The target is a bacterial nucleotidyltransferase family protein.

Target sequence: MSKTVIEALRRDDALRLLAEHKLELADEFGVTALYLYGSVARNEAGPESDVDVLVELDGRPMGLFRFFDLQYRLEAILGTRVDLATPDALHRRIQTQVMNEAIRAA

Starting binder sequence: MSKARFLELLEKLRKVLSEESFERAKRRVESVSDDDAELYETLDKALEPLAKKNPKVKRKAFELVRELRAQ

This is the structural model for those sequences.
Amino acid sequence: MSKTVIEALRRDDALRLLAEHKLELADEFGVTALYLYGSVARNEAGPESDVDVLVELDGRPMGLFRFFDLQYRLEAILGTRVDLATPDALHRRIQTQVMNEAIRAA
Amino acid sequence: MSKARFLELLEKLRKVLSEESFERAKRRVESVSDDDAELYETLDKALEPLAKKNPKVKRKAFELVRELRAQ
Repeated sequence: MSKTVIEALRRDDALRLLAEHKLELADEFGVTALYLYGSVARNEAGPESDVDVLVELDGRPMGLFRFFDLQYRLEAILGTRVDLATPDALHRRIQTQVMNEAIRAA
Repeated sequence: MSKARFLELLEKLRKVLSEESFERAKRRVESVSDDDAELYETLDKALEPLAKKNPKVKRKAFELVRELRAQ
């Protein structure tokens, strides 16, 4: 019985998928920008790594669960678990690191 | 029964909430009608301040939303 290998999501595939869906995310959720950061952005992700996504929004009201609906949509798009953040929700200690490594997908 | 399902899923957050916070959230869910939209919004409002303060609560709350949306 061969061991099932779960392929880690590649940076370029993640960037492409996010860009392909940007317009629907903008329309449905008010997304104005999407960034990839963390291990996938560095091409260091393992099979169990979450994909770190940073999103900017157009300011329409968004509660916790609507934010989670966006996160769940991104998981469907990327085919794996997503850790979604906005710039103002980042802890001050890591905000500079995230902004230095973030790659704009769309 | 929708309310029963929301309460069952809320129970999964017991380990990451203080007993006081859990009981407050539970009472809020129990106090609204058995309507999915009202239950969803009530649980959202109950968990939002807790999730903003505690990343473990945020992660568990998202797992709850995944379960609600997966079925």

All structures and outcomes here are computed predictions, and none is a laboratory measurement.

Q: Binder L43 and L47 lie against target F65, while binder A61 grazes target F68. What does L43V/L47D/A61V do?

A: It ranks far worse than the starting design, which remains the incumbent. The model cannot place this variant reliably. Shortening one leucine and swapping the other for a charged residue probably spoils the nonpolar cover over target F65, though the three changes cannot be separated.

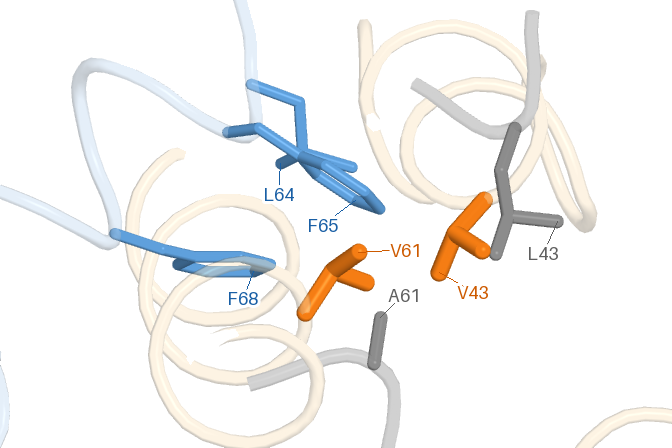
A61V and L43V near target L64, F65 and F68, with old side chains gray, new ones orange and target residues blue. Here and below, any dashes link polar atoms that lie close in one sampled model; only those that persist from model to model count as bonds in the text.

Q: Binder D44 touches target F65 and hydrogen-bonds to the backbone of target L64 and F65. Binder F62 meets target F68, Q71, Y72 and E75, and binder K53 has no steady partner. How does D44E/K53A/F62Y fare?

A: This variant ranks better and becomes the incumbent. The longer E44 keeps the backbone bonds and also rests against target G63 and L64. Y62 adds hydrogen bonds to target E75 and the backbone of target Y72, while A53 stays uninvolved. These gains plausibly outweigh losses elsewhere, including the bond from binder Y40 to target D69, but no single change can claim the credit.

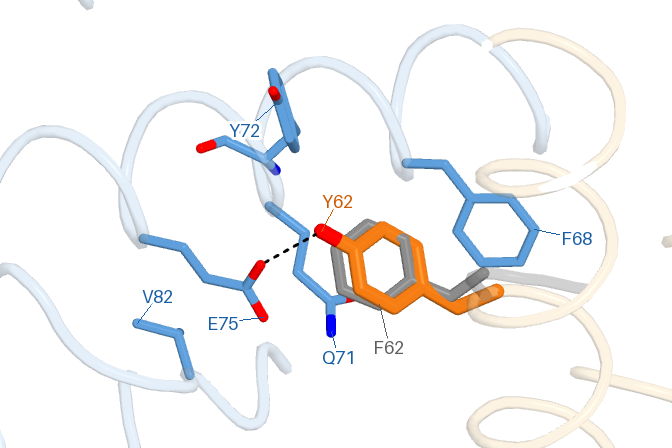
F62Y among target F68, Q71, Y72 and E75.

Q: Binder E48 leans on target L64, and binder R66 lies along target Y72 while forming a salt bridge with target E75. What happens with E48A/R66M?

A: The pair ranks worse and is dropped. M66 retains the contact with target Y72 but cannot form the salt bridge. A48 hardly reaches target L64, and binder E44 also loses its hold on that residue. Poorer coverage of this leucine may be the cost.

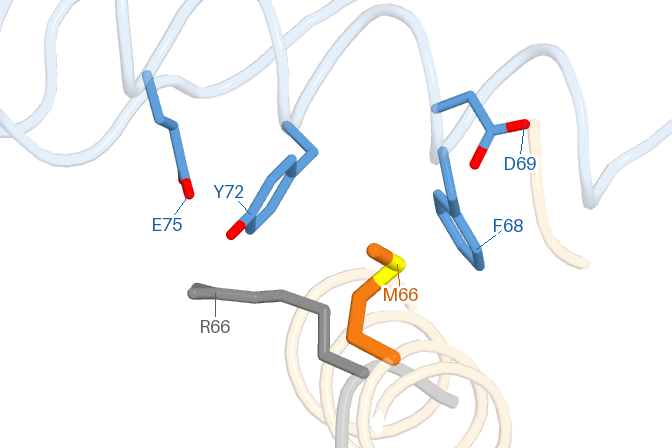
R66M beside target F68, D69, Y72 and E75.

Q: In the incumbent, binder L47 touches target L64, and binder R69 pairs its charge with target D69. Where does L47A/R69M rank?

A: Far worse, with no dependable binding arrangement predicted. Alanine offers less nonpolar surface, and methionine cannot balance an aspartate's charge, so either loss could be responsible.

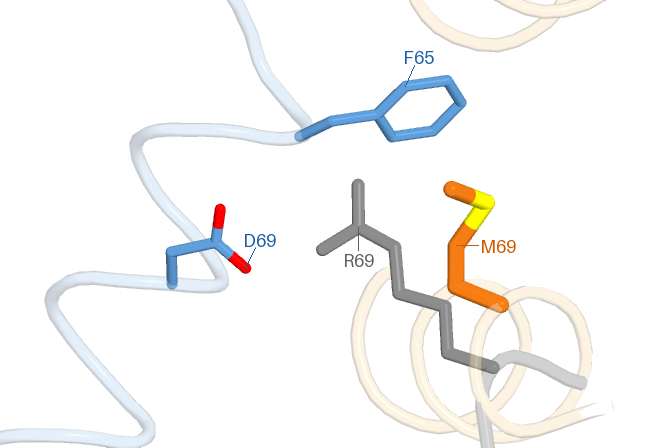
R69M near target F65 and D69.

Q: Binder Y62 sits against target F68, Q71 and E75, with hydrogen bonds to E75 and the backbone of target Y72. Binder R69 bridges to target D69. What about Y62F/R69S?

A: The variant ranks far worse, and its placement is uncertain. The starting design forms a predicted interface with phenylalanine at 62, so suspicion falls more on the short, neutral serine at 69. Losing the tyrosine hydroxyl may add to the damage.

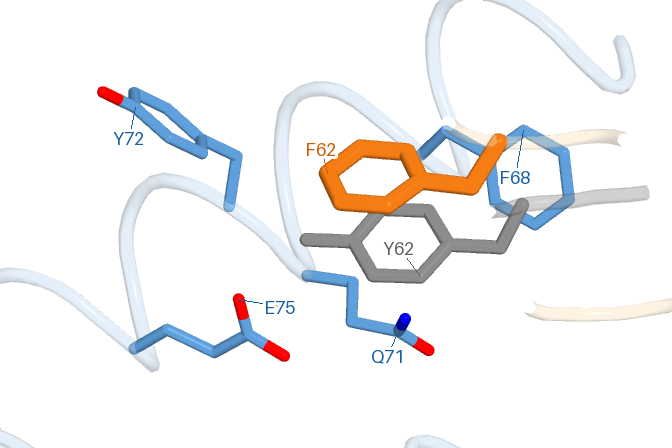
Y62F with target F68, Q71, Y72 and E75.

Q: Binder M1 only brushes target F65, and binder E63 has no lasting target contact. Does M1P/E63D matter?

A: It ranks better, and both changes are carried forward. P1 has no steady contact, but D63 forms a salt bridge with target R81, and binder L47 returns to target F65. The shorter acid may hold its charge in a better spot for the arginine, although the proline could also contribute.

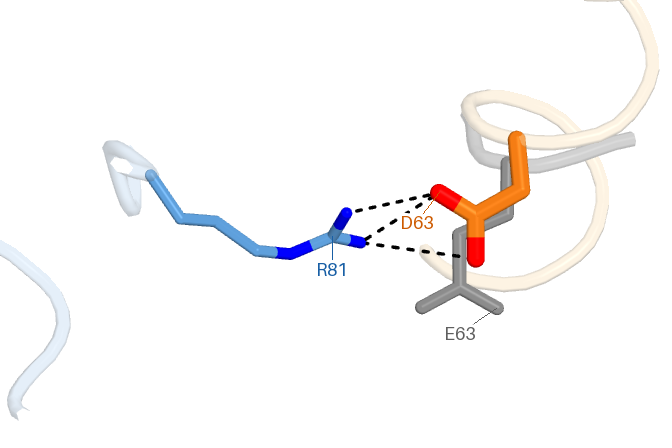
E63D and target R81.

Q: Binder Y40 and L43 both rest on target F65. What follows from Y40F/L43K?

A: A far worse ranking follows, and the model settles on no trustworthy complex. Phenylalanine preserves the ring at 40, whereas lysine brings a charge to a nonpolar contact. L43K is therefore the likelier culprit, though it is not tested alone.

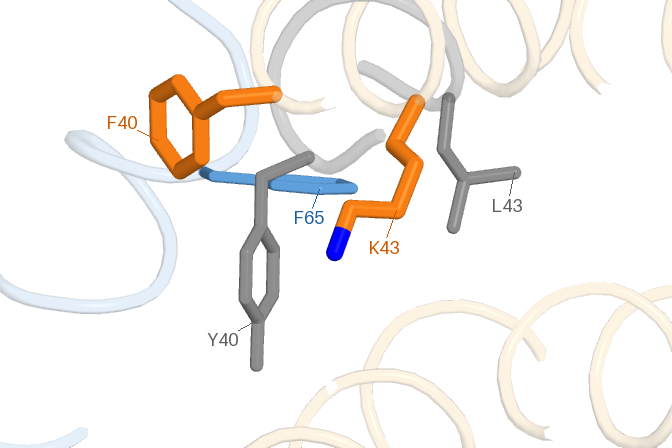
Y40F and L43K next to target F65.

Q: Binder E44 touches target G63 and F65 and bonds to the backbone of target L64 and F65. Binder A61 now lies against target F68. How does E44S/A61E compare?

A: It ranks far worse than the incumbent and cannot be positioned with confidence. Serine is probably too short to replace an acid that accepts hydrogen bonds from the target backbone. Glutamate at 61 would also press a larger, charged group toward an aromatic ring.

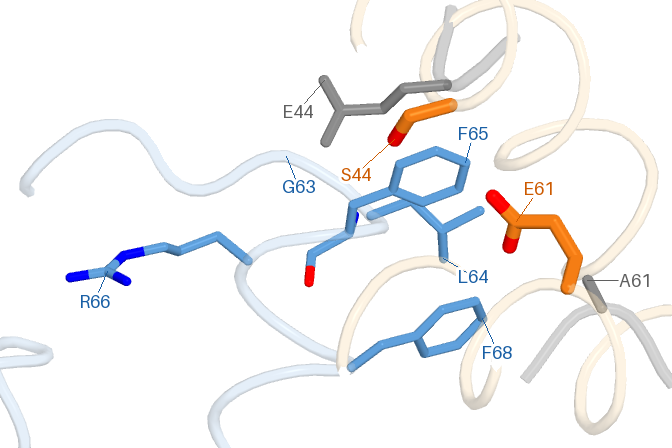
E44S and A61E around target G63, L64, F65 and F68.

Q: Binder Y62 contacts target F68, Q71, Y72 and E75, and binder V65 touches target F65 and F68. What is the effect of Y62H/V65P?

A: The ranking is far worse, and the predicted placement is unreliable. Proline lacks the backbone hydrogen that a helix needs, so it may distort the binder's fourth helix where it faces the target. Histidine also offers a smaller, more polar ring than tyrosine.

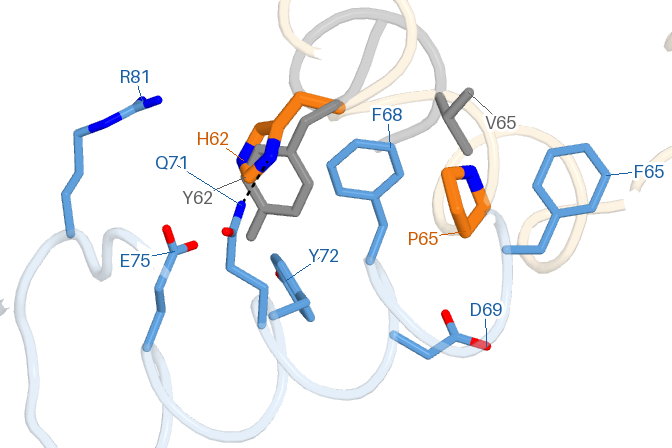
Y62H and V65P facing target F65, F68, Q71, Y72 and E75.

Q: Binder K58 lies along target F67 and F68 and bonds to the backbone of target L84. Binder R66 touches target Y72 and pairs with target E75, close to the like charge of target R81. What does K58W/R66Q bring?

A: This one ranks far worse, and the binder shifts on the target. W58 meets target L64, F65 and F68 and hydrogen-bonds to target Y72, while Q66 only skims target D69. Other contacts appear, but binder Y40, E48 and A61 lose their hold on target F65, L64 and F68, respectively. The bulky tryptophan may be forcing a less favorable fit.

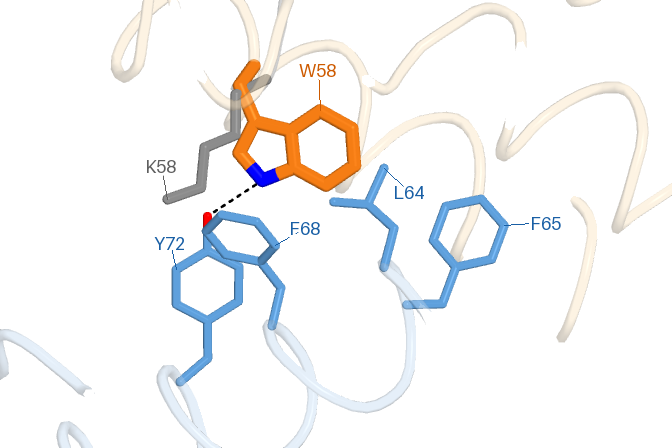
K58W among target L64, F65, F68 and Y72.

Q: Binder A61 rests against target F68, and binder Y62 spans target F68, Q71, Y72 and E75. How does A61P/Y62N turn out?

A: It ranks far worse, leaving no credible arrangement to inspect. Proline probably disrupts the helix, and asparagine cannot cover the surface that an aromatic ring does.

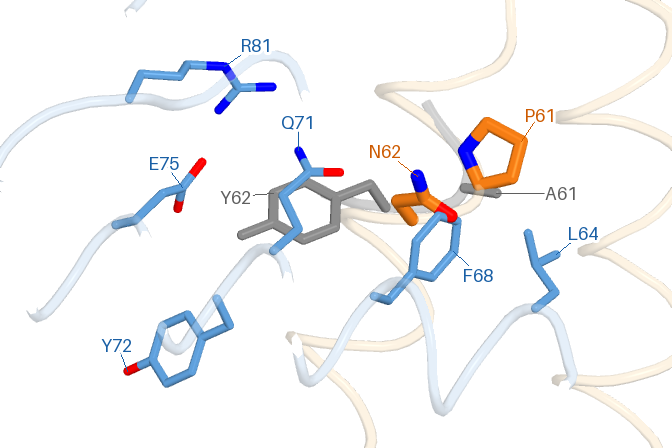
Y62N and A61P near target L64, F68, Q71, Y72 and E75.

Q: Binder V29, in the second helix, has no steady target contact. Binder R66 still touches target Y72 and bridges to target E75, near target R81. What comes of V29I/R66M?

A: The variant ranks better and takes over as incumbent. I29 stays off the target. M66 keeps the contact with target Y72, giving up the salt bridge but also the likely repulsion from target R81. Binder L47 and K58 slip off target F65 and F68, respectively.

The same R66M ranks worse alongside E48A, so the accompanying change or the background matters. E48A may explain that earlier result, or isoleucine may help here by filling the binder's interior.

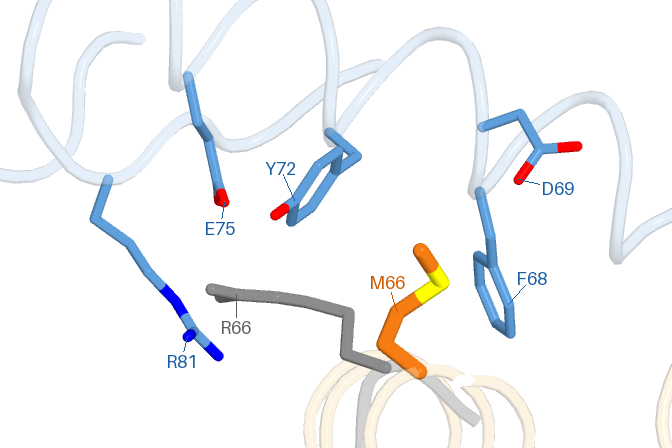
R66M with target F68, D69, Y72, E75 and R81.

Q: Binder R59 makes slight contact with target R81. Binder Y62 lies against target F68, Q71, Y72 and E75, hydrogen-bonding to the last two. What of R59F/Y62H?

A: Its ranking is far worse, and the model is unsure where it sits. Histidine at 62 now fares badly without an accompanying proline, which suggests that it cannot match tyrosine's reach and surface. The new phenylalanine at 59 could share the blame.

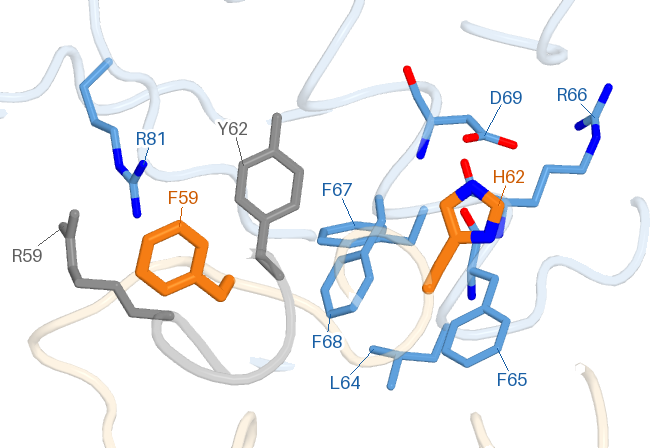
Y62H and R59F near target F65, F68, D69 and R81.

Q: Binder K12 and R24, in the first and second helices, have no regular contact with the target. How does K12R/R24S rank?

A: About the same, so the incumbent stays. Neither new residue engages the target, which probably explains why the changes are tolerated.

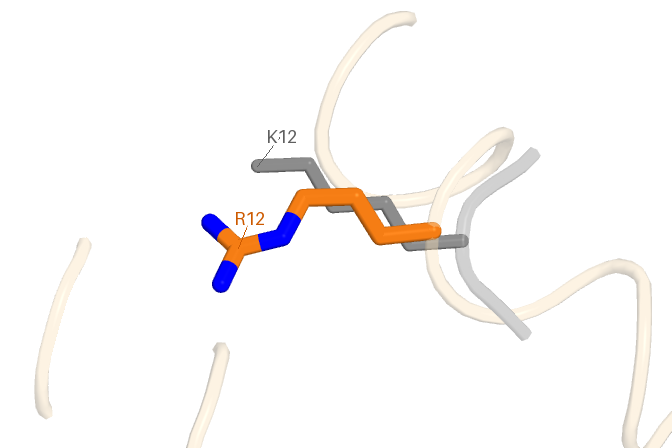
K12R, with no target residue near enough to draw.

Q: Binder K58 now forms a salt bridge with target D83 and bonds to the backbone of target L84, while binder A25 has no steady partner. What does A25V/K58R achieve?

A: It ranks roughly level with the incumbent and is not kept. R58 preserves the salt bridge and touches target F68 but loses the backbone bond. Binder R59 also pairs with target D83, and V25 remains out of contact. Either long, positive side chain seems to suit position 58.

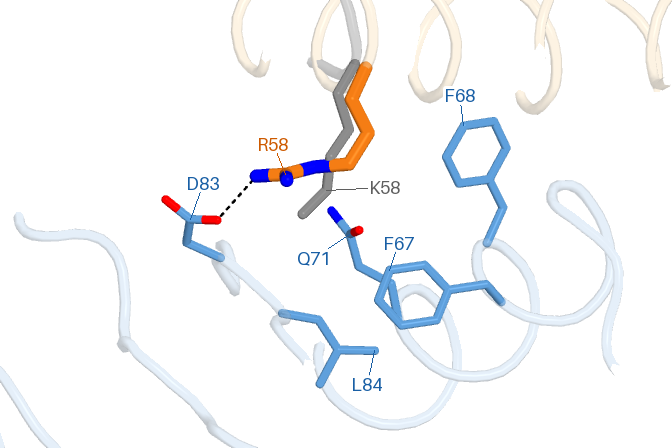
K58R beside target F67, F68, D83 and L84.

Q: Binder E48 touches target L64, binder A61 touches target F68, and binder Y62 holds its place against target F68, Q71, Y72 and E75. What happens under E48D/A61N/Y62V?

A: This variant ranks far worse, without a convincing predicted complex. Aspartate shortens the reach toward target L64, asparagine puts a polar group by target F68, and valine removes both ring and hydroxyl. Any of these could hurt.

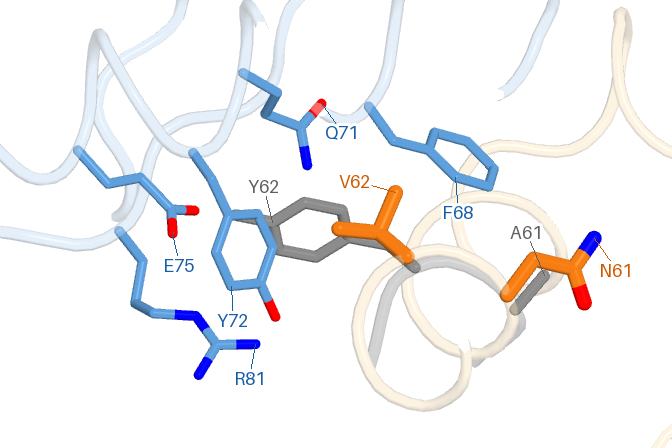
Y62V and A61N near target F68, Q71, Y72 and E75.

Q: Binder Y62 provides its ring and its hydrogen bonds to target Y72 and E75, and binder R69 pairs with target D69. How does Y62K/R69G do?

A: It ranks far worse and has no reliable placement. Lysine could in principle pair with target E75, but it lacks the ring's broad face. Glycine removes the salt bridge at 69 and probably loosens the helix.

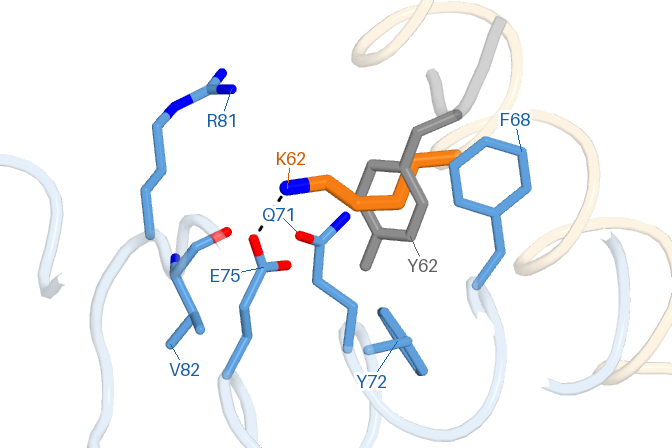
Y62K among target F68, Q71, Y72, E75 and R81.

The best design overall is the V29I/R66M variant, which carries M1P/V29I/D44E/K53A/F62Y/E63D/R66M relative to the start. It ranks far better than the starting design, and its interface is predicted with confidence.

Final binder sequence: PSKARFLELLEKLRKVLSEESFERAKRRIESVSDDDAELYETLEKALEPLAKANPKVKRKAYDLVMELRAQ

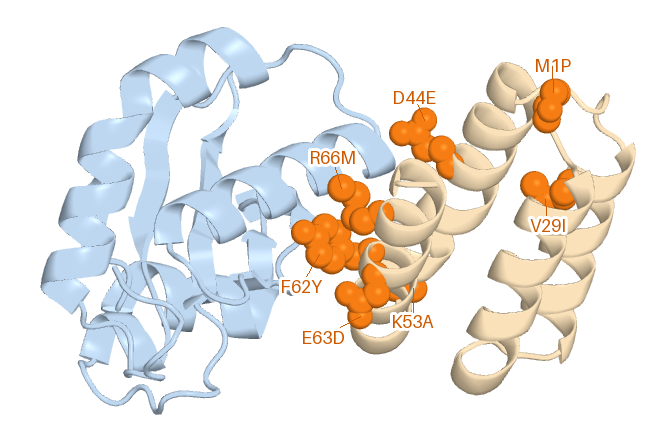
The final complex, with the target pale blue, the binder pale orange and side chains that differ from the start as orange spheres.

The predictions favor a binder that covers target L64, F65 and F68 with its third and fourth helices. Binder Y40, L43 and V65 supply nonpolar surface for target F65, a small A61 joins V65 against target F68, and binder E48 and A51 cover target L64. Position 44 suits an acid that reaches the backbone of target L64 and F65, with glutamate in the best design. Position 62 suits a large aromatic residue, with tyrosine also bonding to target Y72 and E75, and methionine at 66 can cover target Y72.

Around this patch, the favored designs match charges: lysine or arginine at binder 58 for target D83, aspartate at binder 63 for target R81, and arginine at binder 69 for target D69. Because the changes always come in groups, the warnings are inferences. The predictions argue against new charges at binder 43, 47 or 61, proline in the fourth helix, tryptophan at 58, a small or nonaromatic residue or histidine at 62, and giving up the acid at 44 or the arginine at 69.